# Minibinder mutations against a cyanobacterial DUF192 protein

The binder covers a surface made of a short, partly hydrophobic helix and neighboring loops that carry aromatic and charged side chains. This surface belongs to a DUF192 domain-containing protein from Cyanophyceae, and the sequence shown may be just one domain of it.

Target: MADPRGQQLAVTAVTTLGGEEIFLEVAATPQQQALGLMYRDALPDDRGMLFPLGRPRPVSFWMKNVPVALDMVFIYNGTVQGIAADVPPCTADPCPTYGPGDQLIDQVIELRAGRAAELGLSEGDEVVIAPL

Starting design: DELLEKFIRQLKSDFKFFAQQAEDWKEELSKEEFLELFEMFAEMPLEDFLKNGGDEEEGEKAFEKMVEEFEKYLDEVYQ

The two are predicted to dock like this:
Amino acid sequence: MADPRGQQLAVTAVTTLGGEEIFLEVAATPQQQALGLMYRDALPDDRGMLFPLGRPRPVSFWMKNVPVALDMVFIYNGTVQGIAADVPPCTADPCPTYGPGDQLIDQVIELRAGRAAELGLSEGDEVVIAPL
Amino acid sequence: DELLEKFIRQLKSDFKFFAQQAEDWKEELSKEEFLELFEMFAEMPLEDFLKNGGDEEEGEKAFEKMVEEFEKYLDEVYQ
């Protein structure tokens, strides 16, 4: 039984990464972005969560209350700026944060841990995200 | 004592994380909505504190103080 504290968001976007279609739950509001993948089981291989950030800005993400490891893909203007791979659940406060420092980011995609490597994602790769 | 110290560290970590979002999220949330969001997340470590045998009065006091401090911070952000 899925933990009821986790959110299930509408799949309203898709991207092709490494030749594979990845369907994205979109965390569009601050409330949805704050909760993210907290309390969620591992995502399927063809699923991710998209965090559209509006204005480009430096970002920090964390793994508080996320029970499984994740890959975080930081994107600016359609280009991968950095990847935090195999980010483990936070087991002790304060939770570490992850992000590409001062670089401007306008979108983040979270995937099951290991998925970015399986897809061959690297800094500089183009990412096109389309509405469904 | 050790349990309370852990709880306070959790609250401070939540404060810092939400504060990092403040300049961007103030464009989409009212101050009241932002405060409610913080409260909702601060209830998570409070619940854990109490389930692990933490004293209810100490827990509620620390929780209420942190919420008040975050509200004062938001007053600065939204001024």

All structures here are models, and every statement about binding is a prediction computed from them, not a measurement.

The binder is a 79-residue helical protein. Its helix 1 runs past the target's D93, P94, K64, W62 and R57 to the target helix containing P30 and A34. Its helix 2 lies against the target's Q31, A34, L35, M38 and Y39. Each round mutates the working design, meaning the best binder so far, and is compared with it.

## Round 1: D14E/F41R

The binder's D14 forms a salt bridge with target K64, while F41 in helix 2 rests on the target's A34, L35 and M38. Mutating both is computed to be strongly unfavorable, and the variant has no reliable docked arrangement. Placing a charged arginine on a hydrophobic patch is the likelier cause, though this round cannot separate the two mutations.

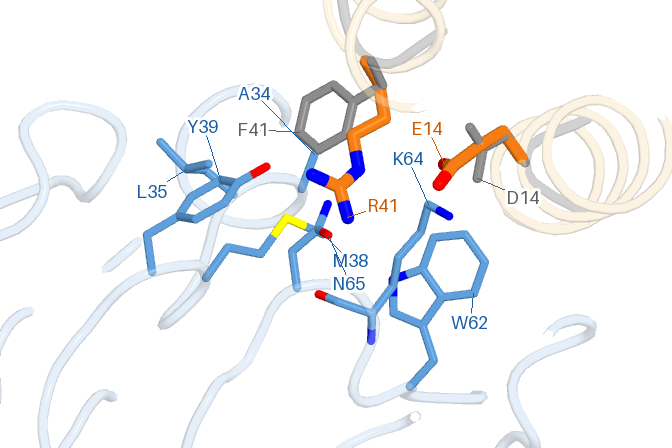
D14E/F41R laid onto the earlier design's pose near target A34, L35, M38 and K64, with old side chains gray, new ones orange and target residues blue. Each close-up shows one of several predicted models, with close polar atoms joined by dashes; the text follows the consensus of the predictions, so the two can differ.

## Round 2: L37F

L37, in binder helix 2, touches target Q31. With phenylalanine there, predicted affinity decreases and the model cannot place the binder with confidence. The rigid ring may be too bulky to sit against the target helix.

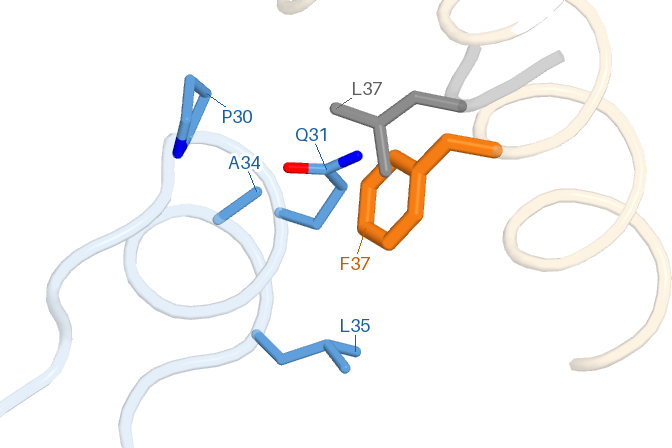
L37F beside target P30, Q31, A34 and L35.

## Round 3: F41I

Binder F41 still lies on the target's A34, L35 and M38. Isoleucine makes the modelled interaction much stronger, and the mutation joins the working design.

I41 keeps A34 and M38 and trades L35 for target K64. Binder F17, L37 and M44 gain contacts with target T97, P30 and M38, respectively, while binder F18 and W25 lose their hold on the target helix. A smaller hydrophobic side chain probably lets the binder settle into a better overall fit.

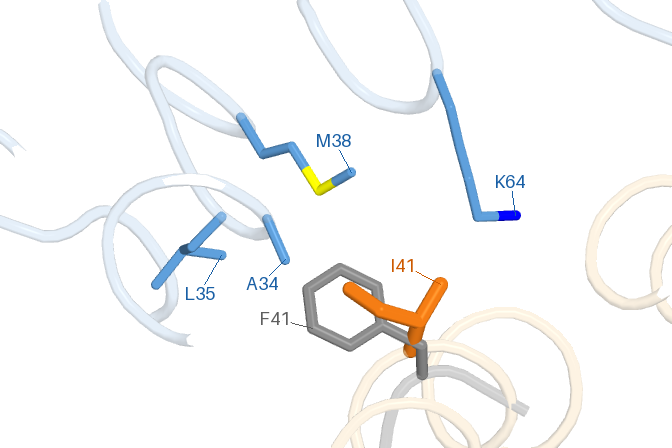
F41I with target A34, L35, M38 and K64.

## Round 4: D24Y

In binder helix 1, D24 pairs with target R55 and leans on R57. Tyrosine is predicted to be advantageous and is carried forward. Y24 lies against the target's R57 and P58, and binder W25 regains target P30. Aromatic rings pack well on arginine and proline, which may more than repay the loss of an exposed salt bridge.

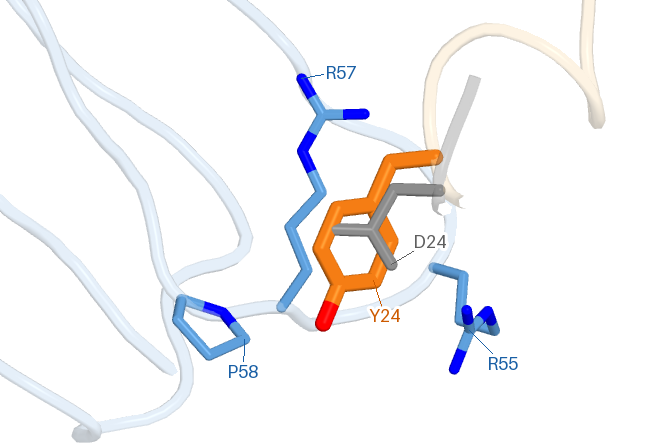
D24Y with target R55, R57 and P58.

## Round 5: E28Q/I41F

Binder E28 only grazes the target's P30 and L53, and I41 contacts A34 and K64. The modelled interaction gets weaker with this pair. Q28 rests on target P30 and F41 on A34 and M38, while binder Y24 loses target P58. Restoring the large ring is the natural suspect given round 3, but removing the charge at position 28 could also contribute.

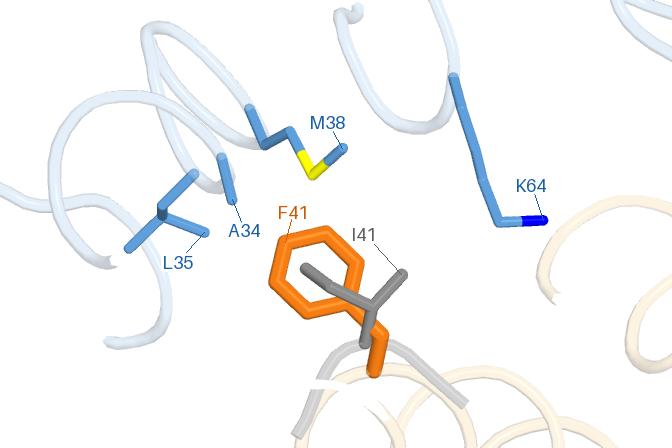
I41F with target A34, L35, M38 and K64.

## Round 6: Q10S/M44F

Q10 in binder helix 1 sits against target D93, and M44 in helix 2 against M38 and Y39. Predicted affinity increases, so both mutations enter the working design.

S10 hydrogen-bonds to the target's K64 and D93, including a backbone bond with K64, and binder S13 now bonds to D93 too. F44 retains target M38 and Y39 and extends to R5 and L35. Closer polar pairing and broader hydrophobic cover are both plausible reasons, and this round alone cannot divide the credit.

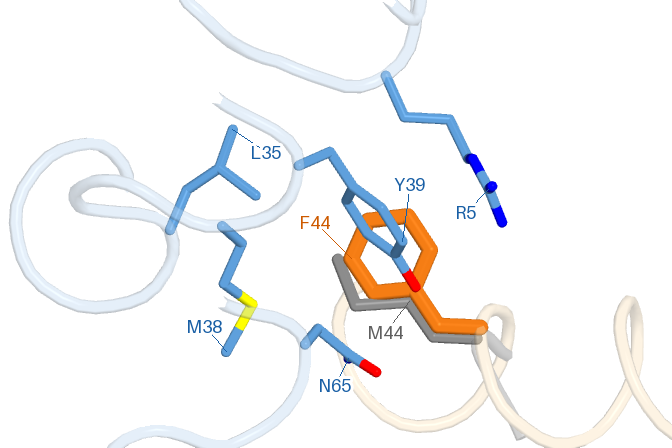
M44F with target R5, L35, M38 and Y39.

## Round 7: Q20L

Binder Q20, in helix 1, has no lasting contact with the target. Leucine is predicted to be tolerated but brings no gain, and is not kept. It merely brushes target S60, probably burying too little surface to matter.

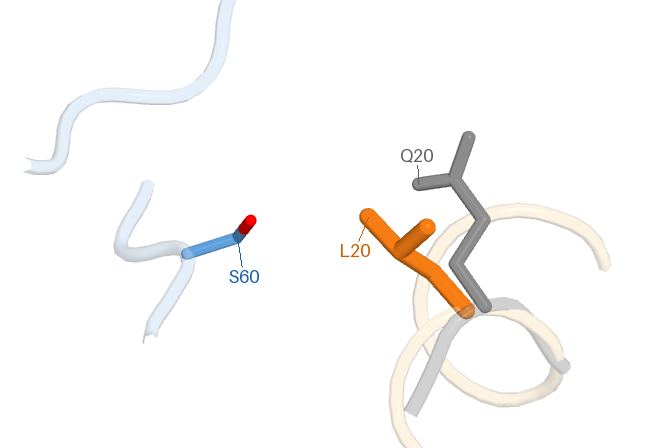
Q20L near target S60.

## Round 8: D14I/Y24D

Binder D14 pairs with target K64, and Y24 covers the target's R55, R57 and P58. Predicted affinity is essentially unchanged, so the working design stays. I14 packs against target W62 and K64, while D24 forms salt bridges with both arginines. Since tyrosine outperformed aspartate in round 4, isoleucine may be offsetting a loss, but it is not tested alone.

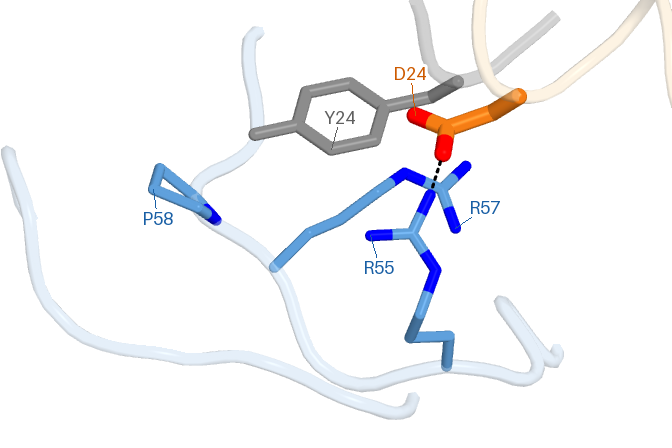
Y24D with target R55, R57 and P58.

## Round 9: E68K

E68 lies in binder helix 3, away from the target. Reversing its charge is predicted to be harmless, with no benefit to carry forward. K68 makes no contact either, which likely explains the indifference.

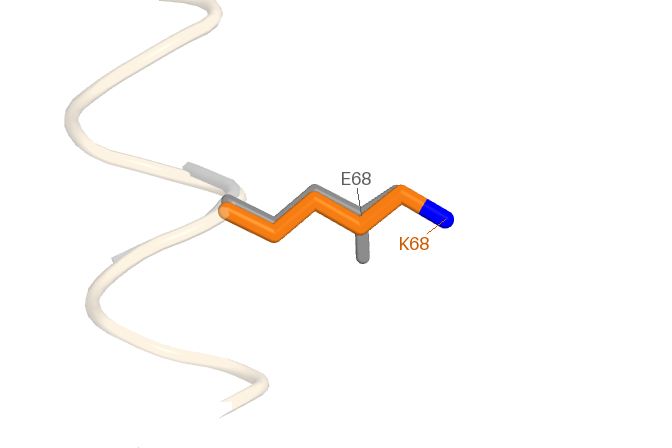
E68K, with no target residue close enough to be drawn.

## Round 10: K16A

K16 is in binder helix 1 but does not steadily engage the target. The modelled interaction holds level with alanine, and the mutation is set aside. A16 is also out of contact, and a new hydrogen bond from binder Q20 to target S60 appears to add little.

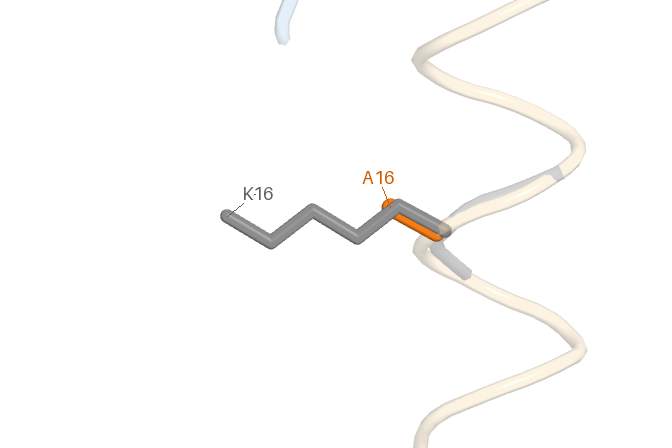
K16A, with no target residue within drawing range.

## Round 11: I41F/F44E

Binder I41 touches the target's A34 and M38, and F44 spans R5, L35, M38 and Y39. The double mutation is computed to be unfavorable. F41 contacts target A34, L35 and M38, but E44 only skims Y39 and N65, and binder S10 and S13 each lose a hydrogen bond. Glutamate is probably poor cover for this hydrophobic patch, although the return of F41 could itself explain the decline.

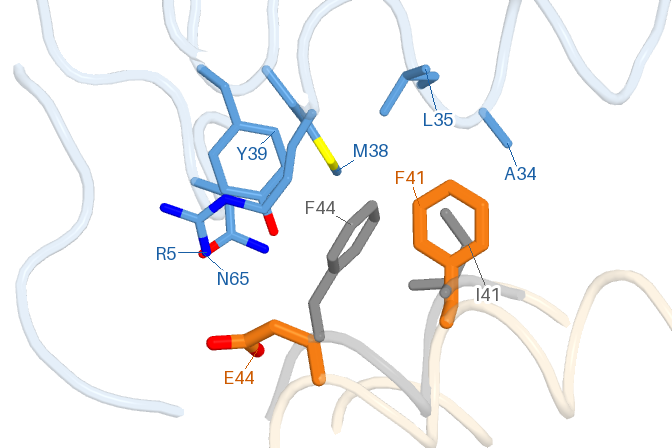
I41F/F44E with target R5, A34, L35, M38 and Y39.

## Round 12: D48E

D48 in binder helix 2 forms a salt bridge with target R5. Lengthening it to glutamate is computed to be neutral, and the aspartate stays. E48 makes no steady contact, which suggests that this peripheral bridge contributes little.

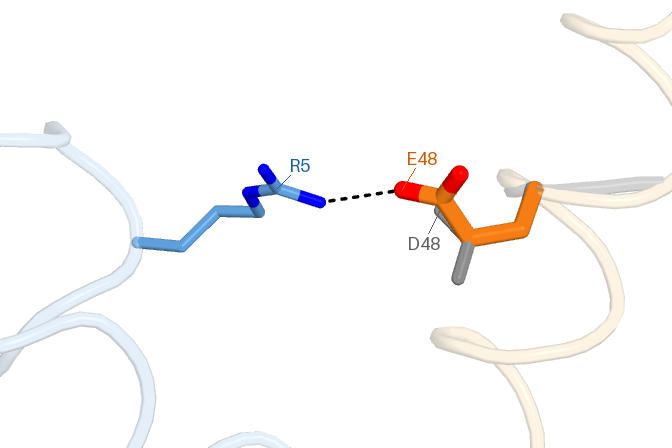
D48E near target R5.

## Round 13: S10Q

Binder S10 hydrogen-bonds to the target's K64 and D93. Returning to glutamine is predicted to be harmful. Q10 rests on D93 without those bonds, and binder S13 loses its own bond to D93. This isolates one half of round 6 and shows that serine matters in the model, perhaps because a short side chain lets helix 1 approach the target loops.

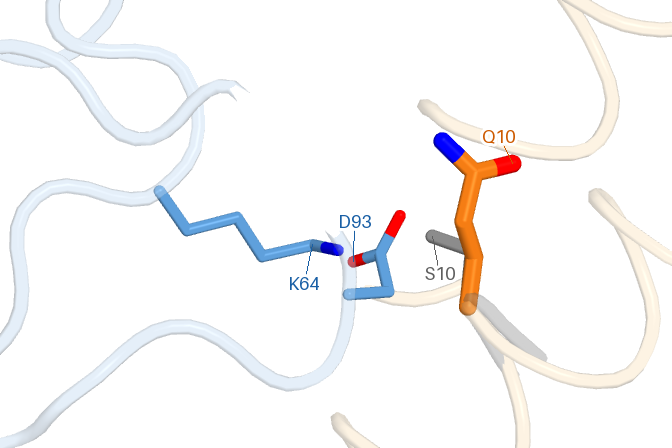
S10Q with target K64 and D93.

## Round 14: D14E

Binder D14 is salt-bridged to target K64. Glutamate leaves predicted affinity about where it was and is not adopted. E14 loses the bridge and has only slight contact with target W62, so the ion pair seems dispensable. This also points to F41R as the problem in round 1, although the surrounding design has since changed.

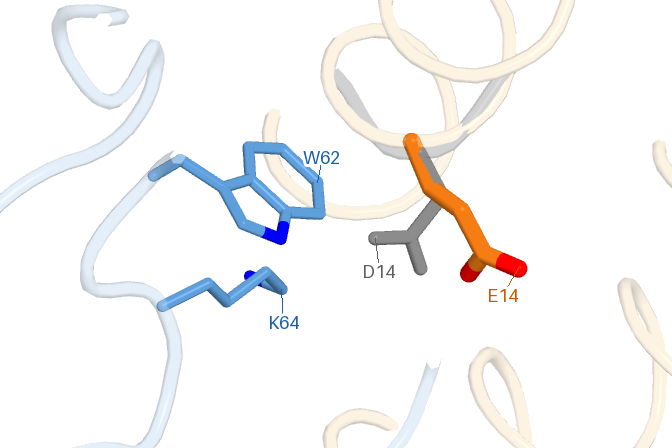
D14E with target W62 and K64.

## Round 15: L29F

L29, in the loop after binder helix 1, sits on target P30. The modelled interaction gets weaker with phenylalanine. F29 still touches P30, but binder Y24 stops packing against target R55 and R57 and forms a backbone hydrogen bond with R57, while binder W25 gains target L53 and R57. The larger ring may push this end of the binder into a poorer fit.

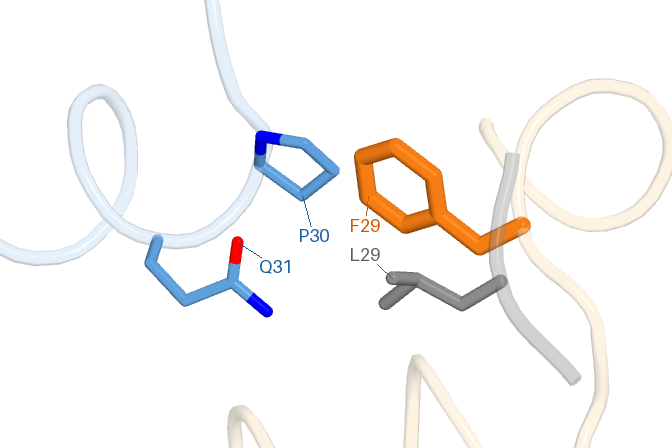
L29F with target P30 and Q31.

## Round 16: F18L/L37R

Binder F18 in helix 1 and L37 in helix 2 both contact target A34, and L37 also touches Q31. Replacing them is predicted to be severely damaging, and no dependable pose emerges. Shrinking one hydrophobic side chain and charging the other may disrupt the cover over A34 or the binder's own packing, but their separate effects are unknown.

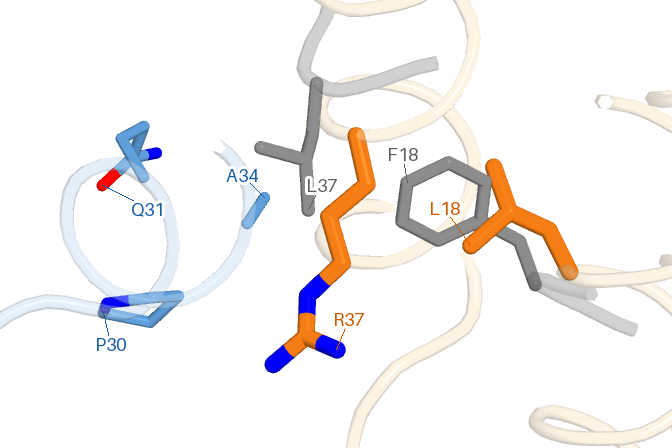
F18L/L37R with target P30, Q31 and A34.

## Round 17: S10H/E27N

In binder helix 1, S10 bonds to target K64 and D93, and E27 forms a salt bridge with target R55. Predicted affinity decreases sharply. H10 still hydrogen-bonds to K64 and D93, but the backbone bond is gone, as is the bond from binder S13 to D93. N27 no longer engages the target. Extra bulk at position 10 would fit round 13, though the lost charge pair may share the blame.

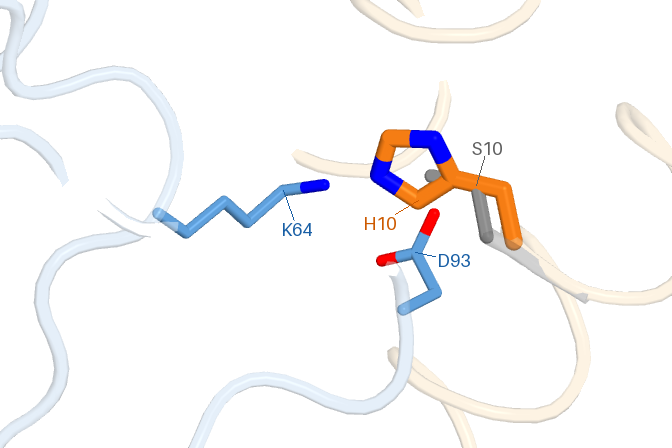
S10H with target K64 and D93.

## Round 18: R9P

R9, in binder helix 1, lies against target D93. Proline is predicted to be tolerated, without improvement, and is not kept. P9 hardly reaches D93, so the arginine contact seems minor. The contacts do not explain why a residue that usually disrupts helices costs so little.

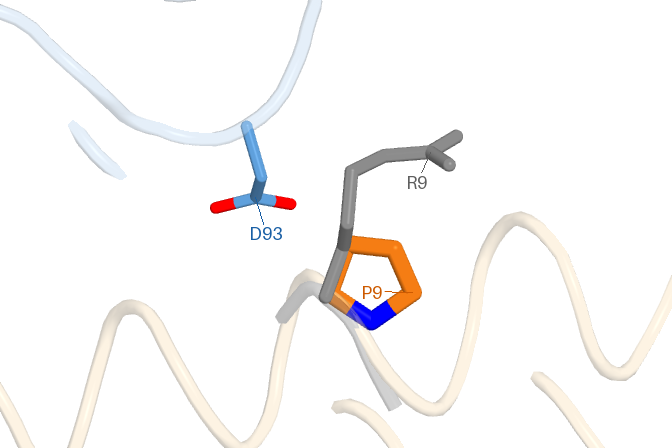
R9P near target D93.

## Final design

The best design overall comes from round 6. It carries Q10S/D24Y/F41I/M44F and has a confidently modelled interface, with much higher predicted affinity than the start.

Final sequence: DELLEKFIRSLKSDFKFFAQQAEYWKEELSKEEFLELFEMIAEFPLEDFLKNGGDEEEGEKAFEKMVEEFEKYLDEVYQ

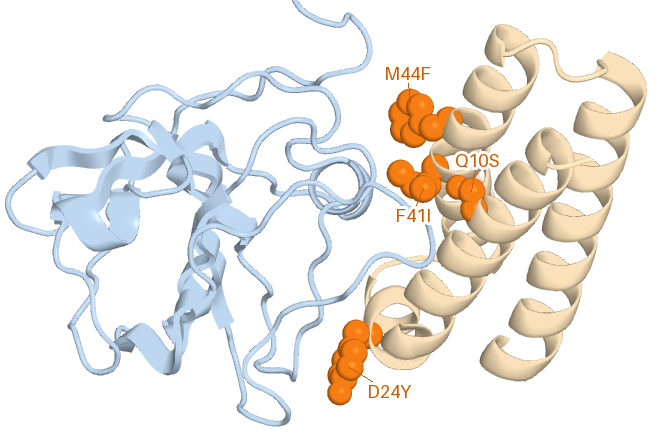
The final complex, with the target pale blue, the binder pale orange and side chains that differ from the start as orange spheres.

## What the predictions favor

Over the target's A34, L35, M38 and Y39, the predictions favor hydrophobic side chains of the appropriate size. Isoleucine at binder position 41 gives the largest modelled gain, and phenylalanine at 44 covers the patch broadly, though its contribution is never isolated. Leucine is preferred to phenylalanine at binder positions 29 and 37, beside target P30 and Q31.

On the target loops, the models favor a small hydrogen-bonding serine at binder position 10, facing K64 and D93, and a tyrosine at 24, against R55, R57 and P58. Binder F17 on target W62, and F18 and W25 on the target helix, complete the modelled packing but are not tested individually.

The changes to avoid are larger residues at binder position 10, phenylalanine at 29, 37 or 41, and probably charges at 37, 41 or 44, each of which appears only in a double mutant with lower predicted affinity. The substitutions tried at binder positions 9, 14, 16, 20, 48 and 68 make little predicted difference on their own.